# Fitting a minibinder to the strands and loops of a BFN domain

The surface at issue, on a BFN domain-containing protein, consisted of a largely hydrophobic patch of β-strands bordered by loops. A 76-residue minibinder covered it with three strands of its own and reached the margins with two helices.

Target sequence: MSLVRLTIKGISYSQTQNGAYALLLSEVDGEKQLPIVIGAFEAQSIAIALEKDIKPPRPLTHDLFKSFAERFSIIVKQVIIHKLVDGVFYSSLICERDKIEEIIDARTSDAIALALRFNAPIFTYKNILDKAGIFLKSNENTTEVEKDKASNTELIIEDVLKQSSEITNKPDPSSNKSLKQLEQELDEAVNNEDYEKAARLRDEISKRK

Starting binder: QPSYIYQNGFLIFFIYDSKGRRHLIIIEHPPTEESIKRLYKFLRKRGFNVSYEELLEFKRTGKLPEYLIRAFEEKQ

Folding the sequences together gives this model.
């Protein structure tokens, strides 16, 4: 069974179904696209990951998962969408630590959110693409719909930033850094054996919870 | 390939309006009366000439009339 590489084309919001989004994956070496229905949280997580320079005020669940895995020297090597049964896609995370490979079952939306954070390639099998793939007409690849998809991604991200701002209306005058930046600095301080800095960073991280 | 994709209790399909804009539709399968009402409002707002009776037929059969999609393509 041959693997087919996919990339993320975009996320579309559905105005006909509350809380539903479609994630569009495109065949790298072909013209088929694989639409995947996802929920609002997964759409937000994927949209933020697609915008590499966006840092939410608090880590999303997938950010936490990446930090946890990296703390234990675990990487996600690739994601495979390997099965479609009764309209449900099944995906595997192919993970590695110290040359030991582990295969972990995951919902496809979660696997993709993690793949983006680990910069891991996403694959499926040709037969999955044959069953569930669609052709979108090529003369419409530059239509207003594709411009609207980019706008939908930006709107999804803006909503996340608004929600976080409303929850945390008390700006901390001691820090302009995101929680993700503070966690990275904590890791560096520990690695450099600067435990006084690590303690200060740990205290600051605790305040933001 | 398929005009409709079944996923997690939803039908997913794309339709094109008279300006060539592509619209994503996600609707429950089988469609509920409420989801048919939302679809009808959406289609009317976007200028599609679909009757409510055609959407009731879609609710009954699970298949949207193909002319809705092809009508734009045939104008070209």
């Amino acid at each position: 069974m041959s693997l087919v590489r996919l990339t993320i084309k975009g996320i579309s919001y559905s105005q006909t179904q509350n809380g539903a989004y479609a994630l569009l994956l495109s065949e790298v070496d072909g013209e088929k696209q694989l639409p995947i229905v996802i929920g609002a949280f997964e759409a937000q997580s994927i949209a933020i990951a697609l915008e590499k320079d966006i840092k939410p005020p608090r880590p999303l669940t997938h950010d936490l998962f990446k930090s946890f895995a990296e703390r234990f020297s675990i990487i996600v090597k690739q994601v495979i969408i390997h099965k479609l049964v009764d309209g449900v896609f099944y995906s595997s995370l192919i993970c590695e630590r110290d040359k030991i490979e582990e295969i972990i079952d995951a919902r496809t939306s979660d696997a993709i959110a993690l793949a983006l954070r680990f910069n891991a390639p996403i694959f499926t099998y040709k037969n999955i693409l044959d069953k569930a793939g669609i052709f979108l007409k090529s003369n419409e690849n530059t239509t207003e719909v594709e411009k609207d998809k980019a706008s939908n991604t930006e709107l999804i991200i803006e909503d996340v930033l608004k929600q976080s701002s409303e929850i945390t209306n008390k700006p901390d005058p001691s820090s302009n850094k995101s929680l993700k930046q503070l966690e990275q600095e904590l890791d560096e301080a520990v690695n450099n054996e600067d435990y006084e800095k690590a303690a200060r960073l740990r205290d600051e991280i605790s305040k933001r919870k | 390939q398929p005009s409709y994709i079944y996923q997690n209790g939803f039908l997913i399909f794309f339709i094109y309006d008279s300006k060539g804009r592509r619209h994503l539709i996600i609707i429950e399968h089988p469609p509920t009366e409420e989801s048919i009402k939302r679809l009808y409002k959406f289609l009317r707002k976007r200028g599609f000439n679909v009757s409510y009776e055609e959407l009731l037929e879609f609710k009954r059969t699970g298949k949207l009339p193909e002319y809705l999609i092809r009508a734009f393509e045939e104008k070209q």

The target's patch included Ala22, Leu24, Pro35, Val37 and Phe89. Beside it lay a polar target loop, Gln15 to Asn18, and another loop bearing Ile134, Leu136 and Lys137.

Each design added a few swaps to the best binder so far, called the incumbent. All structures were modeled, so every effect on binding is a prediction rather than a measurement.

## The binder's strands and the hydrophobic patch

The thing to know about Q1K/L24D is that it greatly weakened the predicted interaction. The binder's Leu24 had rested against target Ser12 and Ala22, while its Gln1 only grazed the surface. The new design could not be placed reliably on the target. Burying a charged aspartate where leucine had been was a plausible cause, since a carboxylate gives up its water reluctantly, but neither swap was tested alone.

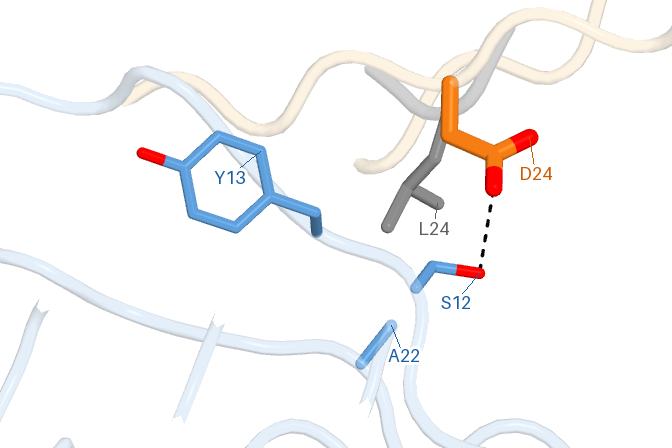
The binder's L24D swap beside target Ser12, Tyr13 and Ala22, with the old side chain in gray, the new one in orange and target residues in blue. Each close-up shows one of several predicted models, with close polar atoms joined by dashes; the text counts only contacts that most of the models share.

Predicted binding after Q1S/R22P was about the same, and the starting binder remained the incumbent. Its Arg22 had leaned on target Leu136 and formed a salt bridge with target Glu146. The binder shifted, and neither new residue kept a consistent contact. The salt bridge therefore appeared dispensable, as charge pairs exposed to water often are.

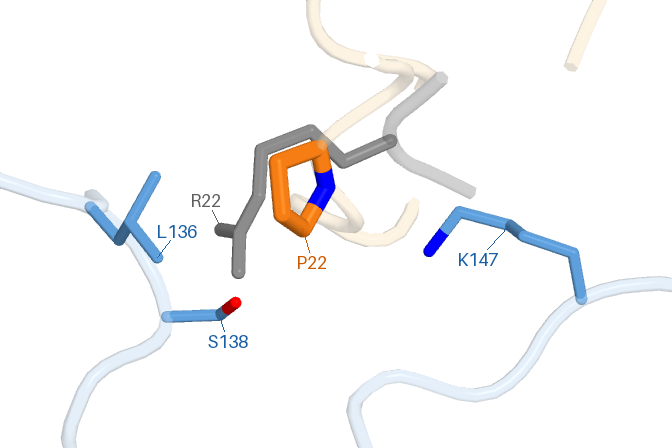
R22P near target Leu136, Ser138 and Lys147, with the old binder overlaid on the new pose.

Set against the incumbent, N8D/F14K/L24A was predicted to underperform badly. The binder's Asn8 had shared a backbone hydrogen bond with target Gly87, and its Phe14 had nestled among target Leu24, Ile134 and Leu136. No convincing complex emerged after the swaps. Lysine brought a charge to that oily cluster, alanine offered less cover for target Ala22, and aspartate added another charge, so any of them could have contributed.

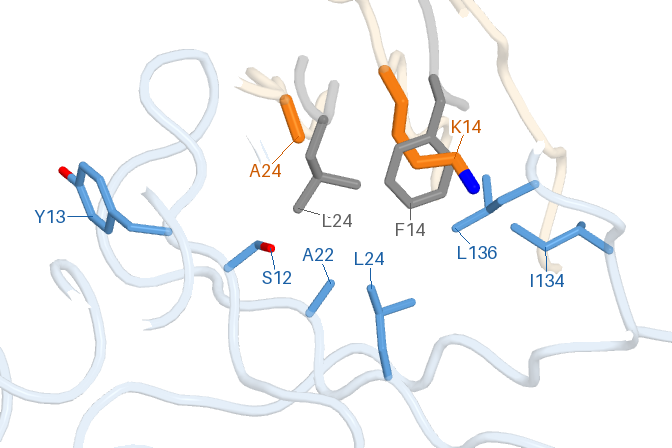
L24A and F14K, overlaid on the earlier pose, near target Ser12, Ala22, Leu24, Ile134 and Leu136.

The binder with I5F/Y16F was expected to bind less avidly than the incumbent. Its Phe5 met target Pro35 and Ile134 just as isoleucine had, but its neighboring Tyr6 lost contact with target Gly87. Binder residue 16, now without a hydroxyl, still brushed target Lys137 but no longer Leu136. A rigid ring at position 5 may have nudged the first strand, though the missing hydroxyl could also have mattered.

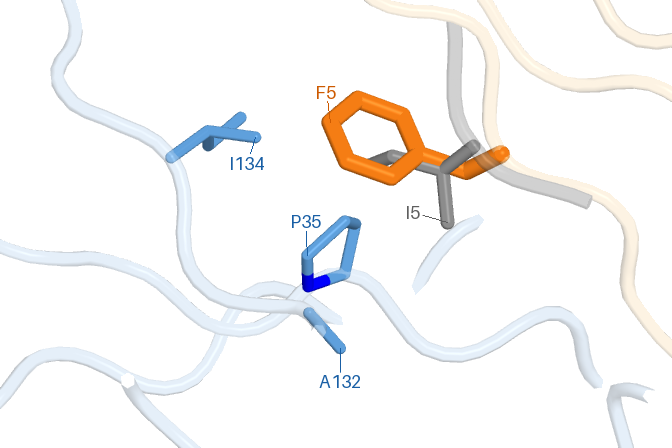
I5F beside target Pro35, Ala132 and Ile134.

When I25L/F72M was introduced, the modeled complex was about as tight as before, and the swaps were not kept. Leucine at binder position 25 lay against target Thr16 as its isomer had, while position 72, in the third helix, had no regular partner with either side chain.

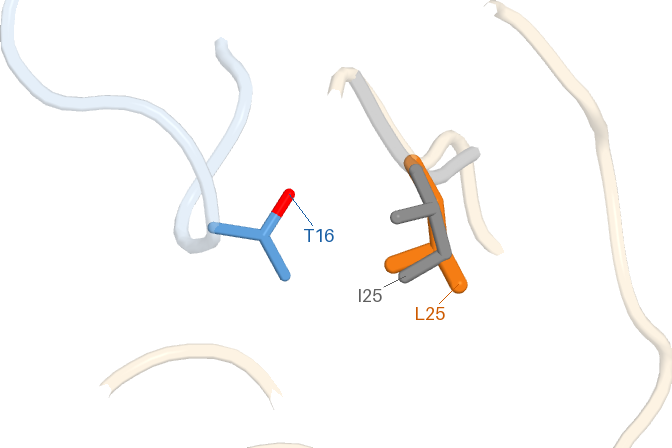
I25L next to target Thr16, with the old binder overlaid on the new pose.

The main point about I12F/L24M/I26N is that it sharply weakened the computed interaction. The binder's Ile26 had fitted among target Ser14, Gln17, Ala20 and Tyr21, with its backbone hydrogen-bonded to Thr16, and the binder's Ile12 had covered target Val37. No dependable arrangement was found for this design. Polar asparagine may have undone the packing at position 26, or the bulkier Phe12 and longer Met24 may have fitted poorly.

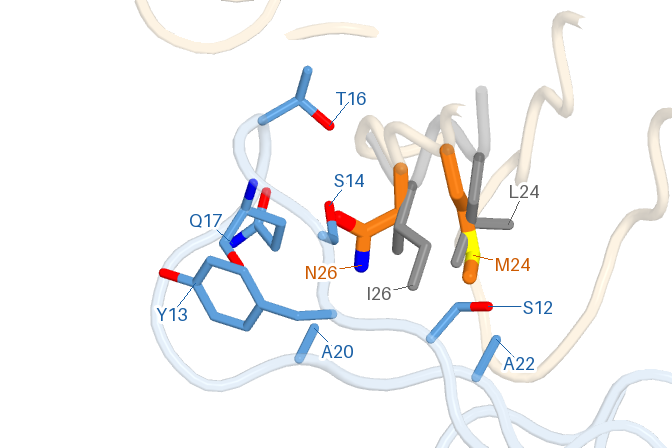
I26N and L24M, overlaid on the earlier pose, near target Ser12, Ser14, Thr16, Gln17, Ala20 and Ala22.

Modeled binding after I27L/E73R was essentially unchanged, so the incumbent stayed. The binder shifted, and its residue 27 skimmed target Thr16 as well as Gln17. Its Glu73 had formed a salt bridge with target Lys137, whereas Arg73 found no lasting partner. Once again, a charge pair was lost at no evident net cost.

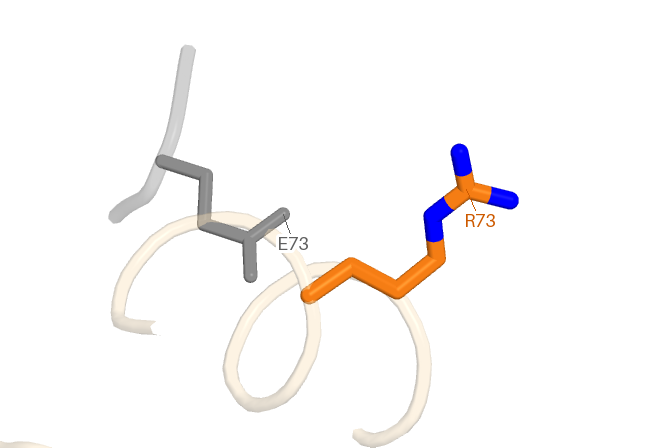
E73R, with the old binder overlaid on the new pose and no target residue near enough to draw.

In the predicted comparison, I5M/L24V outperformed the incumbent and took its place. The binder's Met5 kept target Pro35 and exchanged Ile134 for Phe89, while its Val24 retained target Ser12 and Ala22 and added Ser14. The binder also repositioned, bringing its Phe14 onto target Pro35 and its Arg38 against target Thr16. Compact, β-branched valine suits a strand, and methionine can bend where a ring cannot, so together they may have let the surfaces settle more closely.

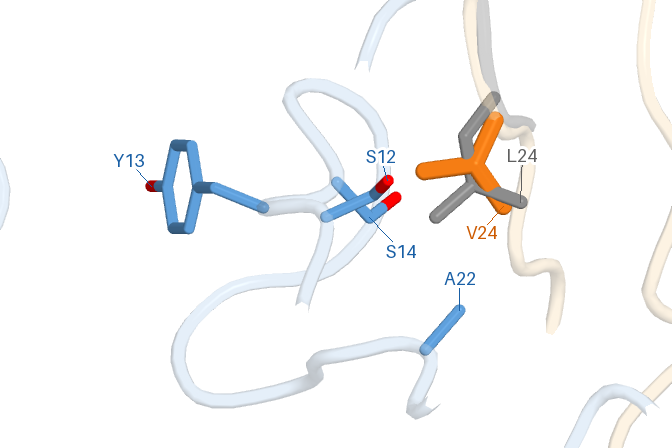
L24V beside target Ser12, Tyr13, Ser14 and Ala22.

## The binder's helices and the polar loop

The binder with K37R/L56M was expected to bind about as avidly as the incumbent, and it was set aside. Both swaps were conservative and fell at helix positions that had no sustained contact before or after. The binder's Met5 picked up target Ala132, without apparent benefit.

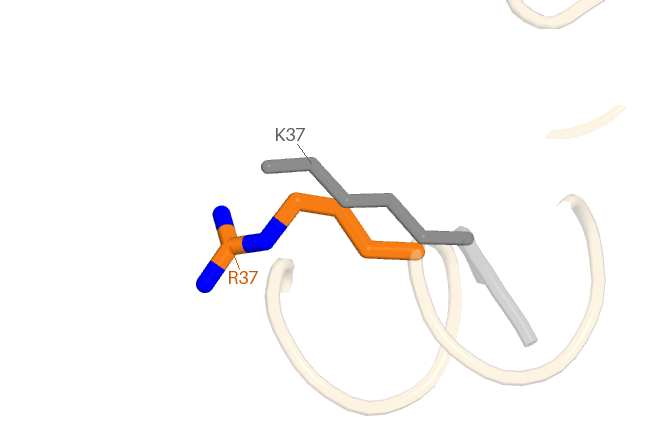
K37R, with no target residue near enough to draw.

When S35N/K37R was introduced, the predicted complex was tighter, and this design became the incumbent. In the binder's first helix, Ser35 had scarcely reached target Gln17. The longer Asn35 hydrogen-bonded to it and to the backbone of target Thr16. As the binder moved, its Glu28 also bonded to target Gln17, its Met5 met target Ile134, and its Ile27 gained contact with target Thr16 while its Phe42 lost it. Binder Arg37 still had no steady partner and had just appeared in a neutral pair, which made the asparagine the likelier contributor.

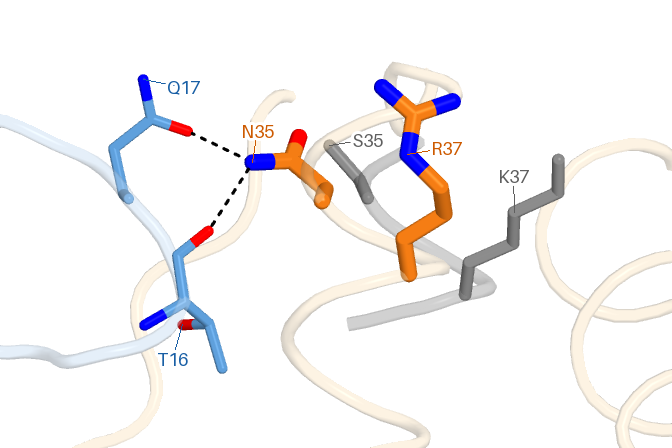
S35N and K37R, shown with target Thr16 and Gln17.

## Across the binder's sheet

What stood out about R22K/I25M was that it weakened the predicted interaction. In this incumbent, the binder's Arg22 touched target Leu136 and hydrogen-bonded to the backbone of target Lys137. Lysine kept only the first contact, while binder Met25 stayed on target Thr16. The binder shifted, separating its Met5 from target Ile134 and its Val24 from target Ser14, and breaking its Glu28 hydrogen bond to target Gln17. Because Arg22 had earlier been replaced without penalty, these scattered losses may have mattered more than the arginine itself.

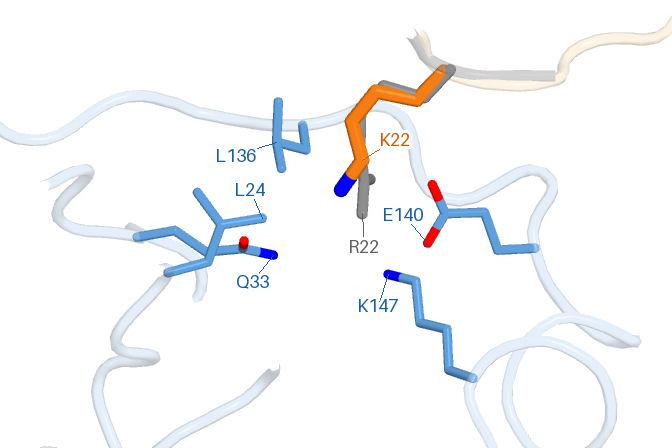
R22K near target Leu24, Gln33, Leu136, Glu140 and Lys147, with the old binder overlaid on the new pose.

Computed binding after F14W/I27W/E28K was far weaker. The binder's Phe14 had been surrounded by target Leu24, Pro35, Ile134 and Leu136, while its Ile27 and Glu28 held target Thr16 and Gln17. The new design's placement was too uncertain to read contacts from. The tryptophans may have demanded more room than existed, and lysine could not accept a hydrogen bond as glutamate can.

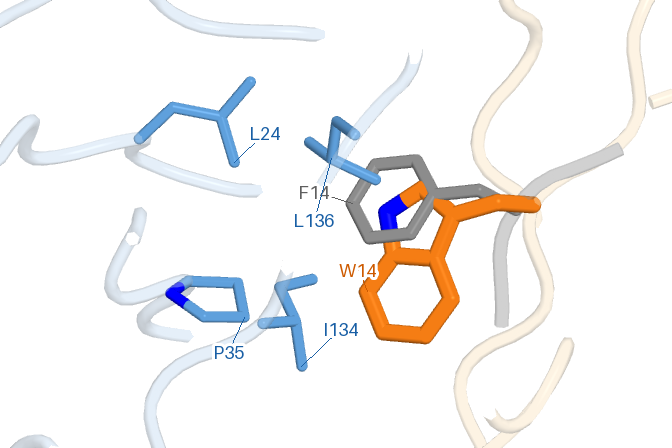
F14W, overlaid on the earlier pose, among target Leu24, Pro35, Ile134 and Leu136.

Against the incumbent, Q7R/F14W/Y16M was predicted to fall far short. The binder's Gln7 had hydrogen-bonded to the backbone of target Pro35 and Val37 while lying against Ile36 and Phe89, and its Tyr16 had bonded to the backbone of target Lys137. No trustworthy binding mode remained. Glutamine's amide both donates and accepts hydrogen bonds, which suits an exposed strand edge, whereas arginine's side chain only donates. That mismatch was one candidate cause, alongside the bulk of Trp14 and the loss of tyrosine.

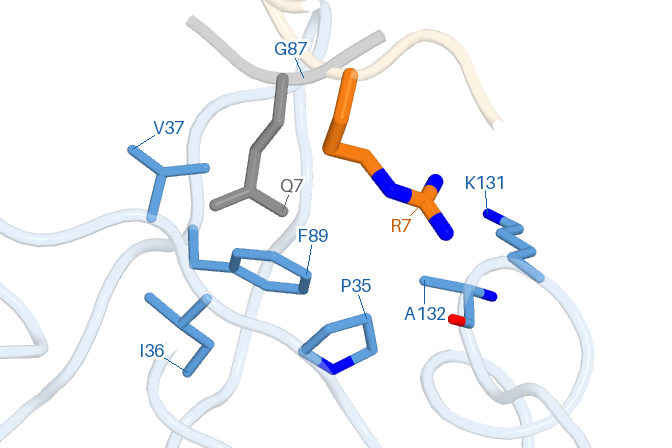
Q7R, overlaid on the earlier pose, near target Pro35, Ile36, Val37 and Phe89.

## The first hairpin and the first helix

The binder with N8V/F42M was expected to bind much less avidly than the incumbent. Its Val8 preserved the backbone bond to target Gly87 and the contact with Val88. Its Met42 only grazed target Gln15 and Thr16, where phenylalanine had pressed on Gln15. Elsewhere, binder Ile26 gained target Val37 and binder Met5 lost target Ile134. These modest changes did not explain so large a drop, although valine is generally less suited than asparagine to a tight turn.

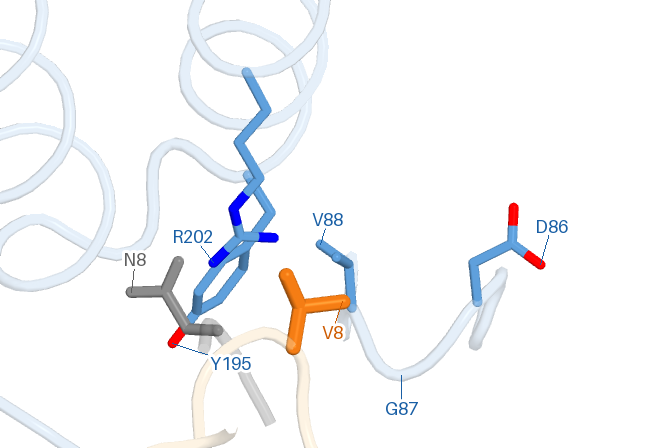
N8V near target Asp86, Gly87 and Val88, with the old binder overlaid on the new pose.

When S3D/R38E was introduced, the modeled complex was weaker. Binder position 3 had no stable contact either way, but its Arg38 had lain against target Thr16, and Glu38 did not. The binder's Ile27 and Glu28 also lost their packing on the polar loop, and its Asn8 left target Val88. A shorter, oppositely charged residue at position 38 may have loosened the hold on that loop.

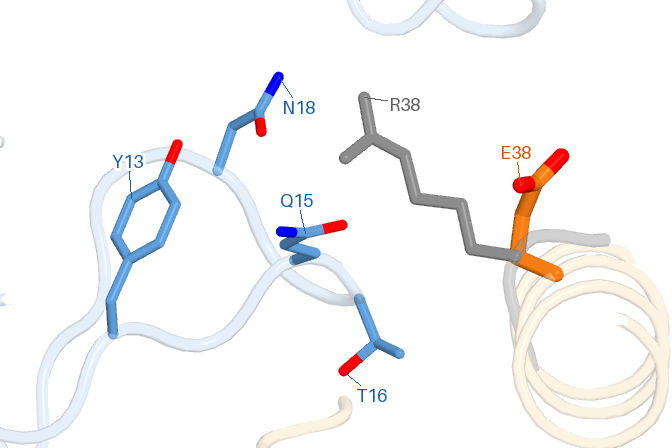
R38E near target Tyr13, Gln15, Thr16 and Asn18.

The thing to note about Q7I/R22Q is that it severely weakened the predicted interaction. With no credible complex to inspect, the explanation rested on the old contacts. Isoleucine's side chain could not reproduce binder Gln7's hydrogen bonds to the backbone of target Pro35 and Val37. Both designs that replaced Gln7 fared very poorly, which cast suspicion there, though disturbing binder Arg22's contacts with target Leu136 and Lys137 may have added to the loss.

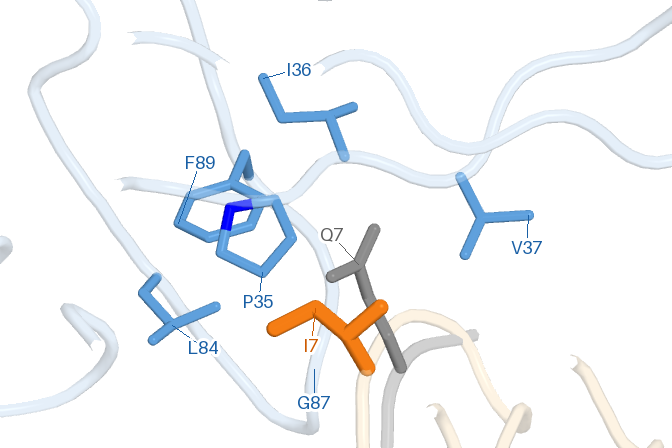
Q7I beside target Pro35, Ile36, Val37 and Phe89.

## The rim of the interface

Predicted binding after F10Y/R22P/F42Y was stronger, and all three swaps were carried forward. The binder's Tyr10 kept target Gln17 and Val37, while its Tyr42 kept target Gln15 and added a hydrogen bond to Asn152. Its Pro22 gave up the bond to target Lys137 but stayed on Leu136, reached Thr153 and bonded through its backbone to Ser151.

The binder shifted too. Its Pro2, His23 and Val24 gained target Ala132, Ser151 and Leu24, respectively, while its Met5, Asn8 and Phe14 lost target Ile134, Val88 and Leu24. Engaging the target's Ser151 to Thr153 stretch plausibly outweighed those losses. R22P had earlier belonged to a neutral design, so any benefit from proline probably depended on the surrounding sequence.

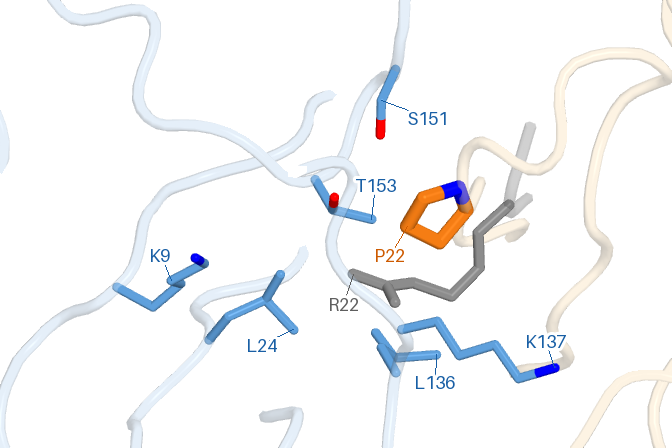
R22P near target Leu24, Leu136, Lys137, Ser151 and Thr153.

Compared with the incumbent, P2Y/N35Q/Q76E was predicted to underperform by a wide margin. The binder's Gln35 still bonded to target Gln17 but missed the Thr16 backbone, perhaps because it was one methylene too long. Binder Tyr2 merely brushed target Ile134, where proline had rested on Ala132, and binder Glu76 lost glutamine's bond to the target's Phe135 backbone. The binder's Gln1 also released target Ile134 and Phe135, and its His23 left target Ser151. Renewed contacts from binder Phe14 to target Leu24 and from binder Val24 to target Ser12 evidently did not compensate.

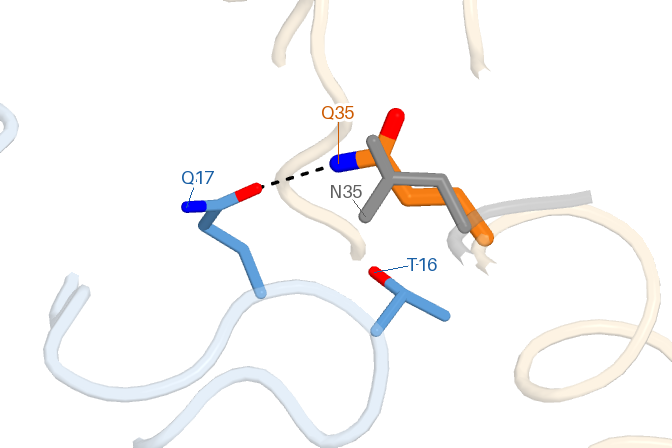
N35Q beside target Thr16 and Gln17.

## The interface as a whole

The best design overall carried I5M/F10Y/R22P/L24V/S35N/K37R/F42Y and was predicted to bind far better than the starting binder.

Final binder: QPSYMYQNGYLIFFIYDSKGRPHVIIIEHPPTEENIRRLYKYLRKRGFNVSYEELLEFKRTGKLPEYLIRAFEEKQ

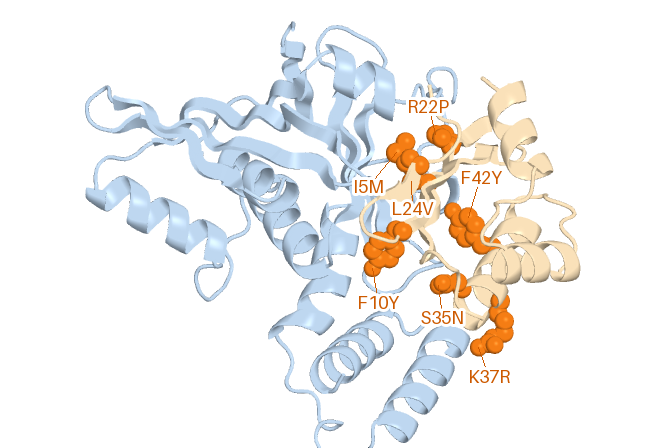
The whole final complex, with the target in pale blue, the binder in pale orange and side chains that differ from the start as orange spheres.

Because swaps always came in groups, preferences at single positions remained inferences. At the center, the predictions favored a binder with glutamine at position 7 to satisfy the backbone of target Pro35 and Val37. Around it they favored well-fitted hydrophobic side chains: flexible Met5 on target Pro35, Ile12 on target Val37, Phe14 against target Ile134 and Leu136, and β-branched Val24 and Ile26 along the binder's third strand.

At the target's polar loop, they favored binder Asn35 and Glu28 as hydrogen-bond partners, supported by the long Arg38. At the rim, they favored binder Pro22 and Tyr42, which arrived together with Tyr10 and engaged target Ser151 to Thr153.

The predictions disfavored designs that put charge at binder positions 14 or 24, polarity at 26, or extra aromatic bulk at 5, 12 or 14. They also disfavored those that replaced Gln7 or Asn8, lengthened Asn35 while altering the chain ends, or reversed the charge at 28 or 38. The starting salt bridges seemed to count for little, and the modeled gains came with closer packing and well-placed hydrogen bonds.